# Fitting a minibinder to a type III secretion protein

How do you cover an oily patch of protein without stranding the polar groups around it? This site on a type III secretion protein from Methylobacterium puts leucines and a phenylalanine beside an exposed strand edge, a glycine-rich loop and side chains of both charges. A binder displaces water from all of them and has to offer something in return.

The target sequence: MPARTSGAGVAYSDGSTIGEALRALLGPEAGLDADGRVRLDFRGDVTLVLECPAGAEVAFLHAAVLRSDAAEHLRSALSWNLFGLPLPGAWLAFDAPERTILLCRTVPRRCDGGQLDTILAEHLGAVATLRERFAAASGEPEAAQPFASESYTFRL

The starting design, a 91-residue minibinder: MSFAEKVLEVLEKIRKSKFSLEFEEIFDKAEEILAEYDLEIYFIAAMEVKNSDGTSIIAAFAYRPKSDKNAPFKRIRIKISGDDVEAHLIE

The two are predicted to dock like this:
């Protein structure tokens, strides 16, 4: 299929929307809800939320890392935003109503199932790493290794 | 039993099973069923689907035989709507 611009202005749009990527990964009933949102639940009590605001040029992916509003934790999050995150282009944010620190990133509005699978796997790995960092900062013993662990790269 | 035959039996067993609506329990039961056939899960994700008839849960798994790390992944989708359970391969 030759590349073309669809009515939505996408450079190549065959099977490339986030909705189509979700269906490639999870089957024909998967998709964004009426608010442009989907919650994906994974092992280990991890939920990734993908939001695709109407009219926005990008979508957003976020996940809870720590339920806390402690000044120490917020200060760490801000400090790590400066060059210390395990996932380039992501950031930590504070969800004040839920008193929760989230790991966030942008997601292209156009991606296929393989690209979305990679994005999700990278985010899951980064969440795991950051949860371990917060646990280590609380004084619990951890393996003495500052690193981004090789996460499982799950492919559907 | 061949891998293809195991997949068909897994689908049938899932369709006959009753599932909780709690994600970890769904994941545990699916893993238990696959383990009976020497299959292991490499990826599992779930989401809720809401419609006029209520809430359903879909869960998708990538899996292969424990004994053959070179086997191609198969992906299976489970849809749970109250007492009804559907199961299908997805590409």

The binder's second helix meets target R43, its second strand runs alongside target D41, and its sheet covers target L26 and reaches E29. Each trial alters the best design so far, called the parent sequence. All structures and binding changes here come from a computational model, not from measurement.

## Trial 1: A46→H

With A46→H, this binder is predicted to grip the target far worse. Binder A46, on the second strand, forms a backbone-to-backbone hydrogen bond with target D41. The variant has no reliably modelled docking. Histidine has the same backbone groups, so its larger side chain may be crowding the strand pairing.

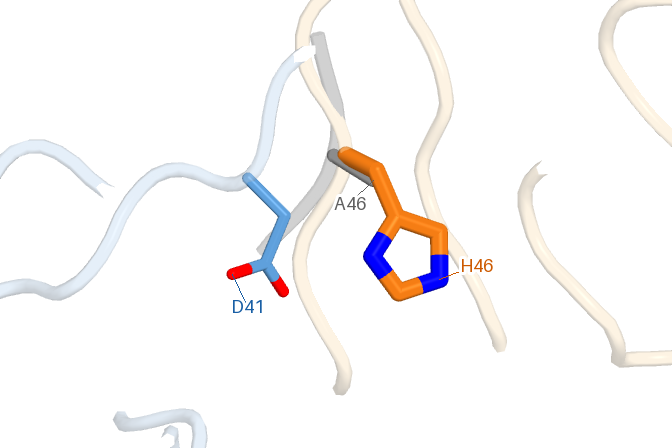
Binder A46→H beside target D41, with the old side chain in gray, the new one in orange and target residues in blue. Each close-up shows one of several predicted models, with close polar atoms joined by dashes; some don't hold up in repeat predictions, and the text doesn't count them.

## Trial 2: F27→Q, F43→M and R77→H

In the variant with F27→Q, F43→M and R77→H, the predicted bond with the target is much weaker than in the parent sequence. Both binder phenylalanines, one helical and one in a loop, rest against target F42, while binder R77 forms a salt bridge with target E29. The model cannot place the variant with confidence, and no single change can be blamed.

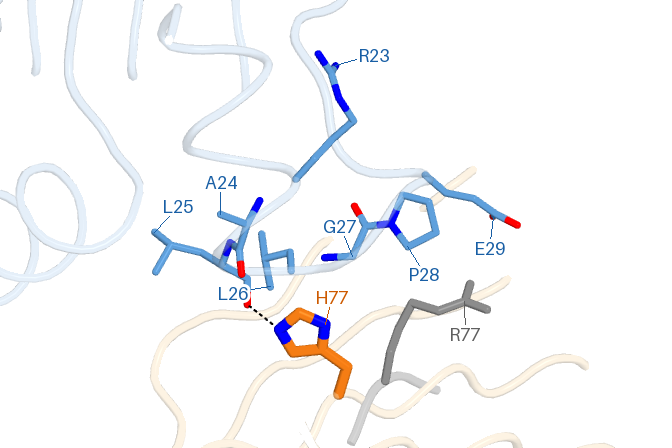
Binder R77→H near target residues R23 through E29.

## Trial 3: I90→L

When you put I90→L into the binder, predicted affinity for the target rises. Both side chains lie against target L26 and G27 from the binder's tail, but now binder I58 also reaches target L26. Moving the side chain's branch point outward may let this hydrophobic cluster settle more snugly. L90 joins the parent sequence.

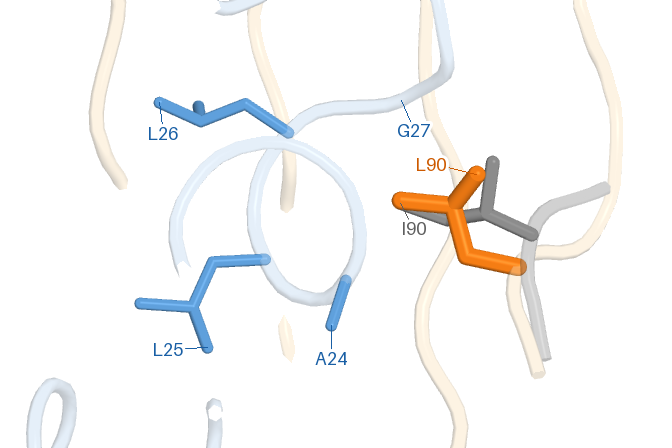
Binder I90→L near target L26 and G27.

## Trial 4: V49→K

In the presence of V49→K, modelled binding appears enhanced. On the binder's second strand, valine only touches target E29, whereas lysine hydrogen-bonds to its backbone. The pose shifts, and binder R77 gains hydrogen bonds to the backbone of target L26 and P28, although some hydrophobic contact is lost. A long, positive donor plausibly suits this acidic loop. K49 is carried forward.

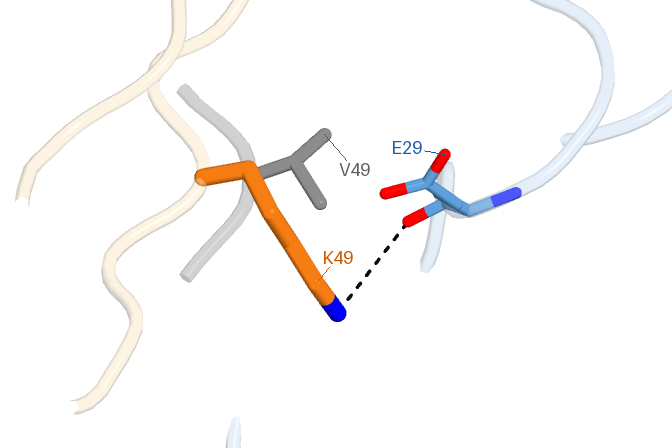
Binder V49→K beside target E29, with the old binder laid onto the new pose.

## Trial 5: K49→V, K66→A and R77→H

The predicted grip of the variant with K49→V, K66→A and R77→H loosens sharply. Binder V49 only grazes target E29, and binder H77 still bonds to the backbone of target L26 but loses the E29 salt bridge. Binder position 66 has no lasting contact either way. Withdrawing positive charge from around target E29 is a likely cause. The parent sequence stands.

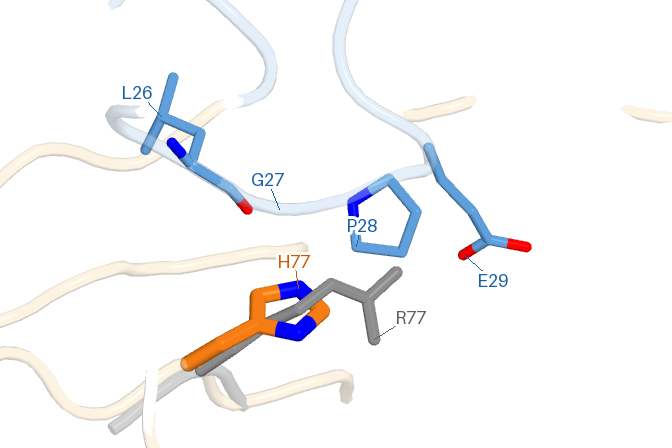
Binder R77→H beside target L26, G27, P28 and E29.

## Trial 6: M47→A

Were the binder to take on M47→A, the predicted result would be a large loss of binding. Binder M47 extends from the second strand to target L26, A30 and V38. With alanine, no dependable complex emerges, probably because a lone methyl group leaves that hydrophobic space empty.

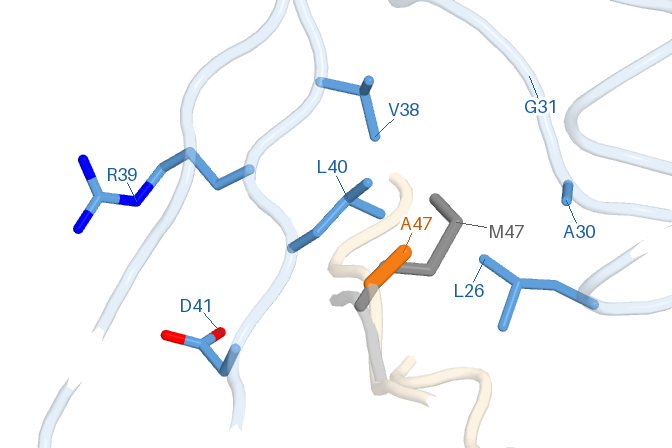
Binder M47→A among target L26, A30, V38 and L40.

## Trial 7: A45→W

With A45→W, this binder is expected to grip the target far worse. Binder A45, also on the second strand, sits against target F42. Tryptophan offers much more hydrophobic surface, but the model finds no convincing arrangement for it. Its rigid double ring may simply not fit.

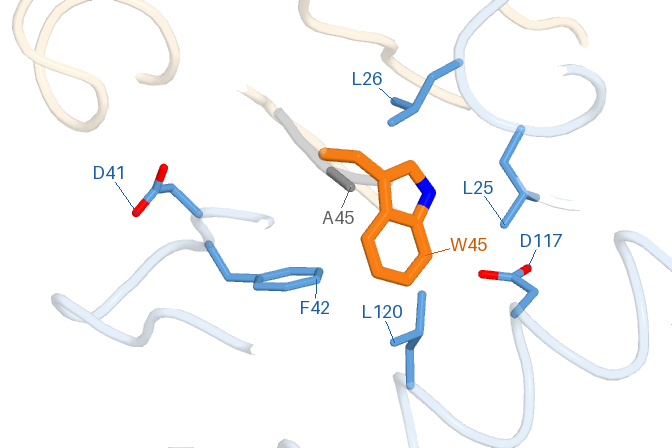
Binder A45→W near target L25, L26, F42 and L120.

## Trial 8: A45→Y, M47→L and E48→D

In the variant with A45→Y, M47→L and E48→D, the modelled bond is much weaker than in the parent sequence. Binder Y45 adds contact with target L25 and L26, while binder L47 trades target A30 and V38 for L40. Binder position 48 stays out of the interface. The pose shifts, perhaps pushed by the ring or the branched leucine, but their effects cannot be separated.

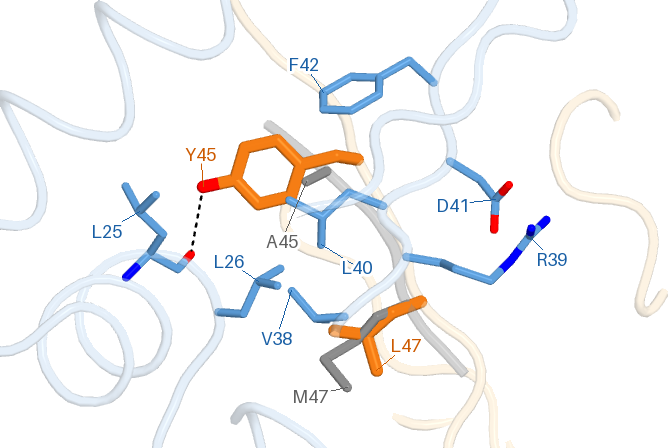
Binder M47→L and A45→Y near target L25, L26, L40 and F42.

## Trial 9: A45→M

When you put A45→M into the binder, predicted affinity holds about level. Methionine reaches beyond target F42 to L25, L26 and L120, apparently bending into a space that tryptophan cannot use. Binder R75 gains a salt bridge with target D117, but binder I44 loses touch with target L25, so gains and losses may cancel. The parent sequence keeps alanine.

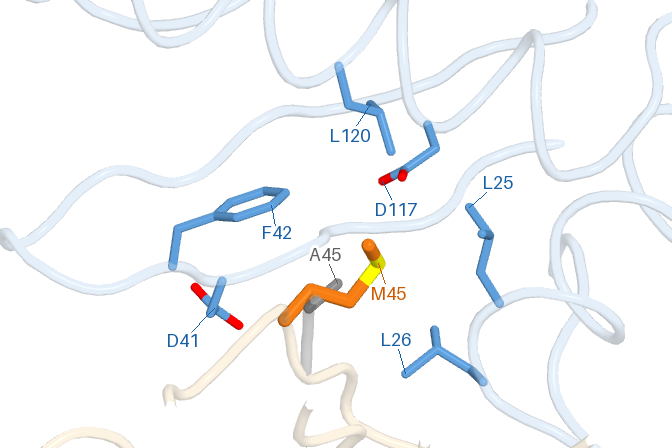
Binder A45→M among target L25, L26, F42 and L120.

## Trial 10: R77→L

In the presence of R77→L, predicted binding appears diminished. From the fourth strand, binder R77 pairs with target E29 and hydrogen-bonds to the backbone of target L26 and P28. Leucine can do neither and merely leans on target L26. New binder contacts with target R4 and V10 do not seem to compensate, and arginine stays.

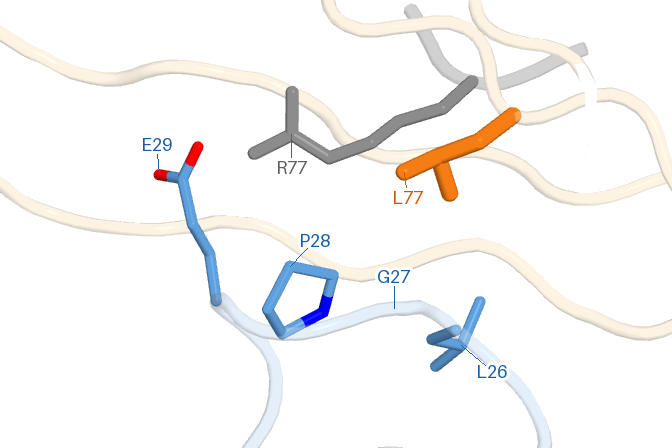
Binder R77→L beside target L26, G27, P28 and E29.

## Trial 11: F43→Q, A45→M and D84→K

The modelled grip of the variant with F43→Q, A45→M and D84→K tightens. Binder F43 lies against target R43, whereas glutamine meets target F42 and hydrogen-bonds to both the backbone and side chain of target D117. Binder M45 again reaches the target's leucines, and binder position 84 makes no regular contact.

Since A45→M alone makes little difference, the new polar bonds are an appealing explanation, though the glutamine is never tested alone. All three changes enter the parent sequence.

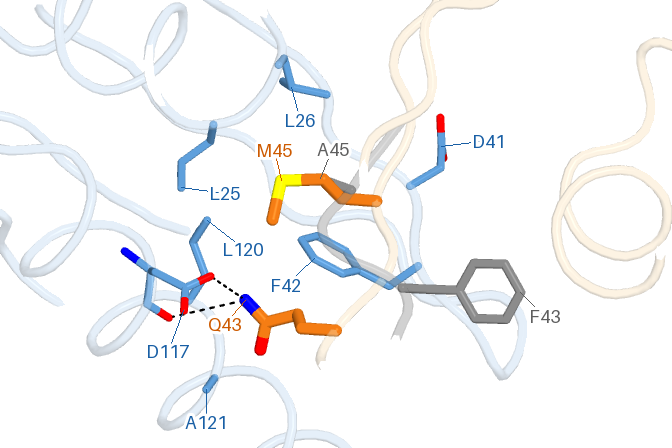
Binder A45→M and F43→Q near target L25, L26, F42, D117 and L120.

## Trial 12: R77→H

Were the binder to take on R77→H, the result would be a predicted loss of binding. Histidine hydrogen-bonds to the backbone of target L25, L26 and G27, but gives up arginine's salt bridge with target E29 and its bond to target P28. Shorter and mostly uncharged, it seems a poor substitute beside a carboxylate. R77 remains.

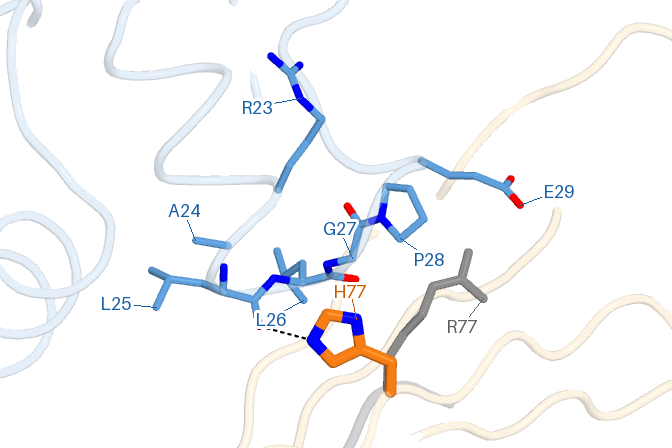
Binder R77→H along target residues R23 through E29.

## Trial 13: E24→Q

With E24→Q, this binder is predicted to grip the target better, even though the change removes a salt bridge with target R43. From the second helix, glutamine hydrogen-bonds to the backbone of target F42 and G44 and rests against target D45. A neutral amide probably suits that acidic neighbor better, and binder D28 and E31 are still there to pair with target R43. Q24 is kept.

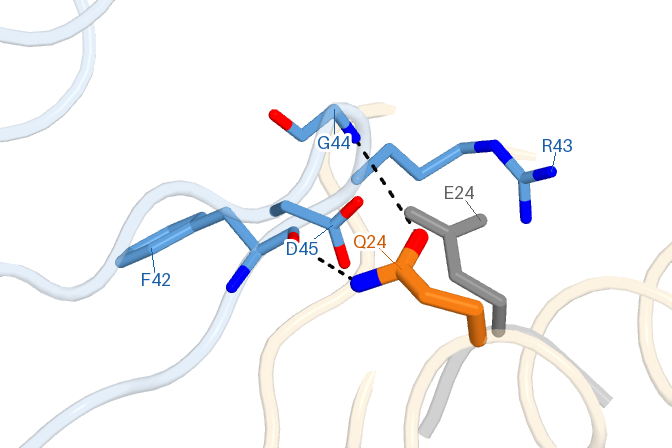
Binder E24→Q beside target F42, R43, G44 and D45.

## Trial 14: R77→H

In the R77→H variant, now carrying Q24, the computed bond is far weaker than in the parent sequence. Histidine again exchanges the salt bridge with target E29 for contact with target L26 and G27. This points once more to charge and reach, though the contacts do not explain why the penalty is larger here.

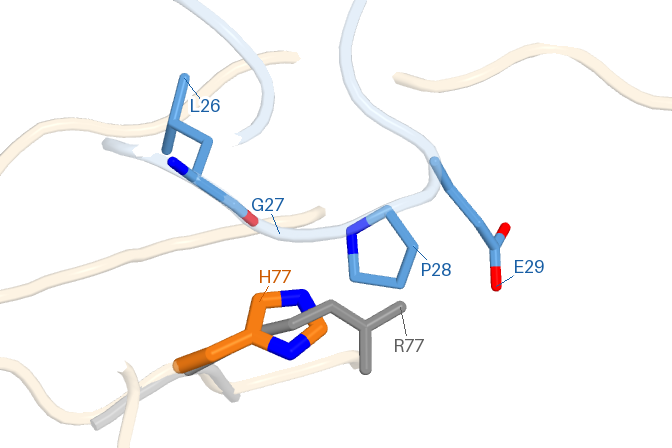
Binder R77→H near target L26, G27, P28 and E29.

## Trial 15: Y42→P

When you put Y42→P into the binder, expected affinity falls. Binder Y42, on the first strand, touches target A8, and proline loses that contact. Proline also lacks a backbone NH and may distort the strand just before binder Q43. The parent sequence retains tyrosine.

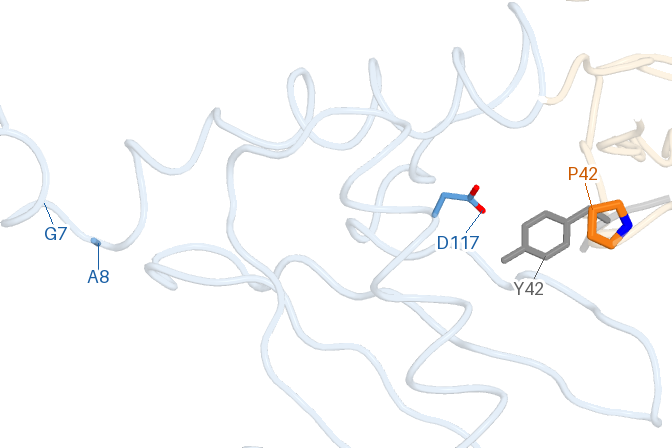
Binder Y42→P near target G7, A8 and D117.

## Trial 16: F27→I, Y42→P and R77→H

In the presence of F27→I, Y42→P and R77→H, modelled binding appears greatly diminished. Binder F27 spans target D41, F42 and R43, while isoleucine reaches only R43. Binder D28 loses its salt bridge to that arginine, and the proline and histidine again give up target A8 and E29. Those two changes are each unfavorable alone, so isoleucine's share is unknown.

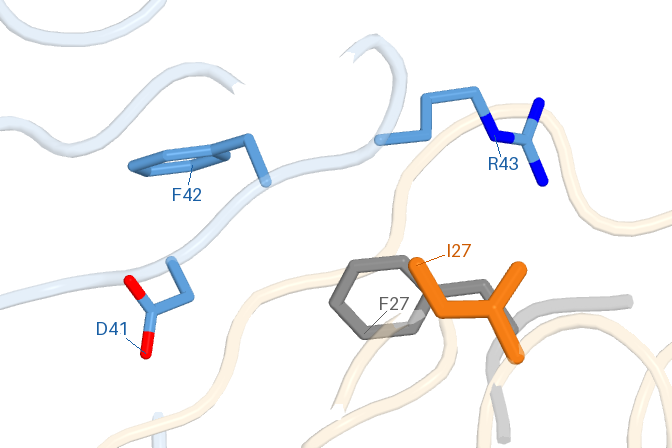
Binder F27→I beside target D41, F42 and R43.

## The final design

The best design comes from trial 13 and carries E24→Q, F43→Q, A45→M, V49→K, D84→K and I90→L. It is predicted to bind far better than the start, with a confidently modelled interface.

Its sequence: MSFAEKVLEVLEKIRKSKFSLEFQEIFDKAEEILAEYDLEIYQIMAMEKKNSDGTSIIAAFAYRPKSDKNAPFKRIRIKISGDKVEAHLLE

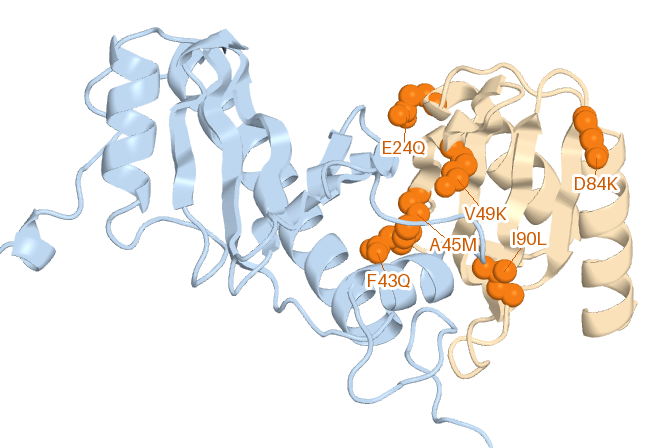
The final complex, with the target in pale blue, the binder in pale orange and side chains that differ from the start as orange spheres.

## What this target wants

The predictions favor a well-fitted hydrophobic center around target L26 and F42. Binder position 47 needs a long side chain such as methionine, and leucine beats isoleucine at 90. Position 45 accepts alanine or flexible methionine, while small A46 preserves the backbone pairing with target D41. Binder F27 and Y42 add aromatic contact, though F27 is never changed alone.

Around that center, the model prefers polar groups matched to their neighbors. Binder K49 and R77, alongside K79, supply long, positive side chains for the loop bearing target E29. Binder D28 and E31 pair with target R43. Neutral glutamine suits binder position 24 near target D45, and probably position 43 near target D117.

The predictions argue against bulky rings at binder positions 45 and 46, shrinking M47, proline at 42, and trading R77 for histidine or leucine, even when the replacement makes new contacts of its own.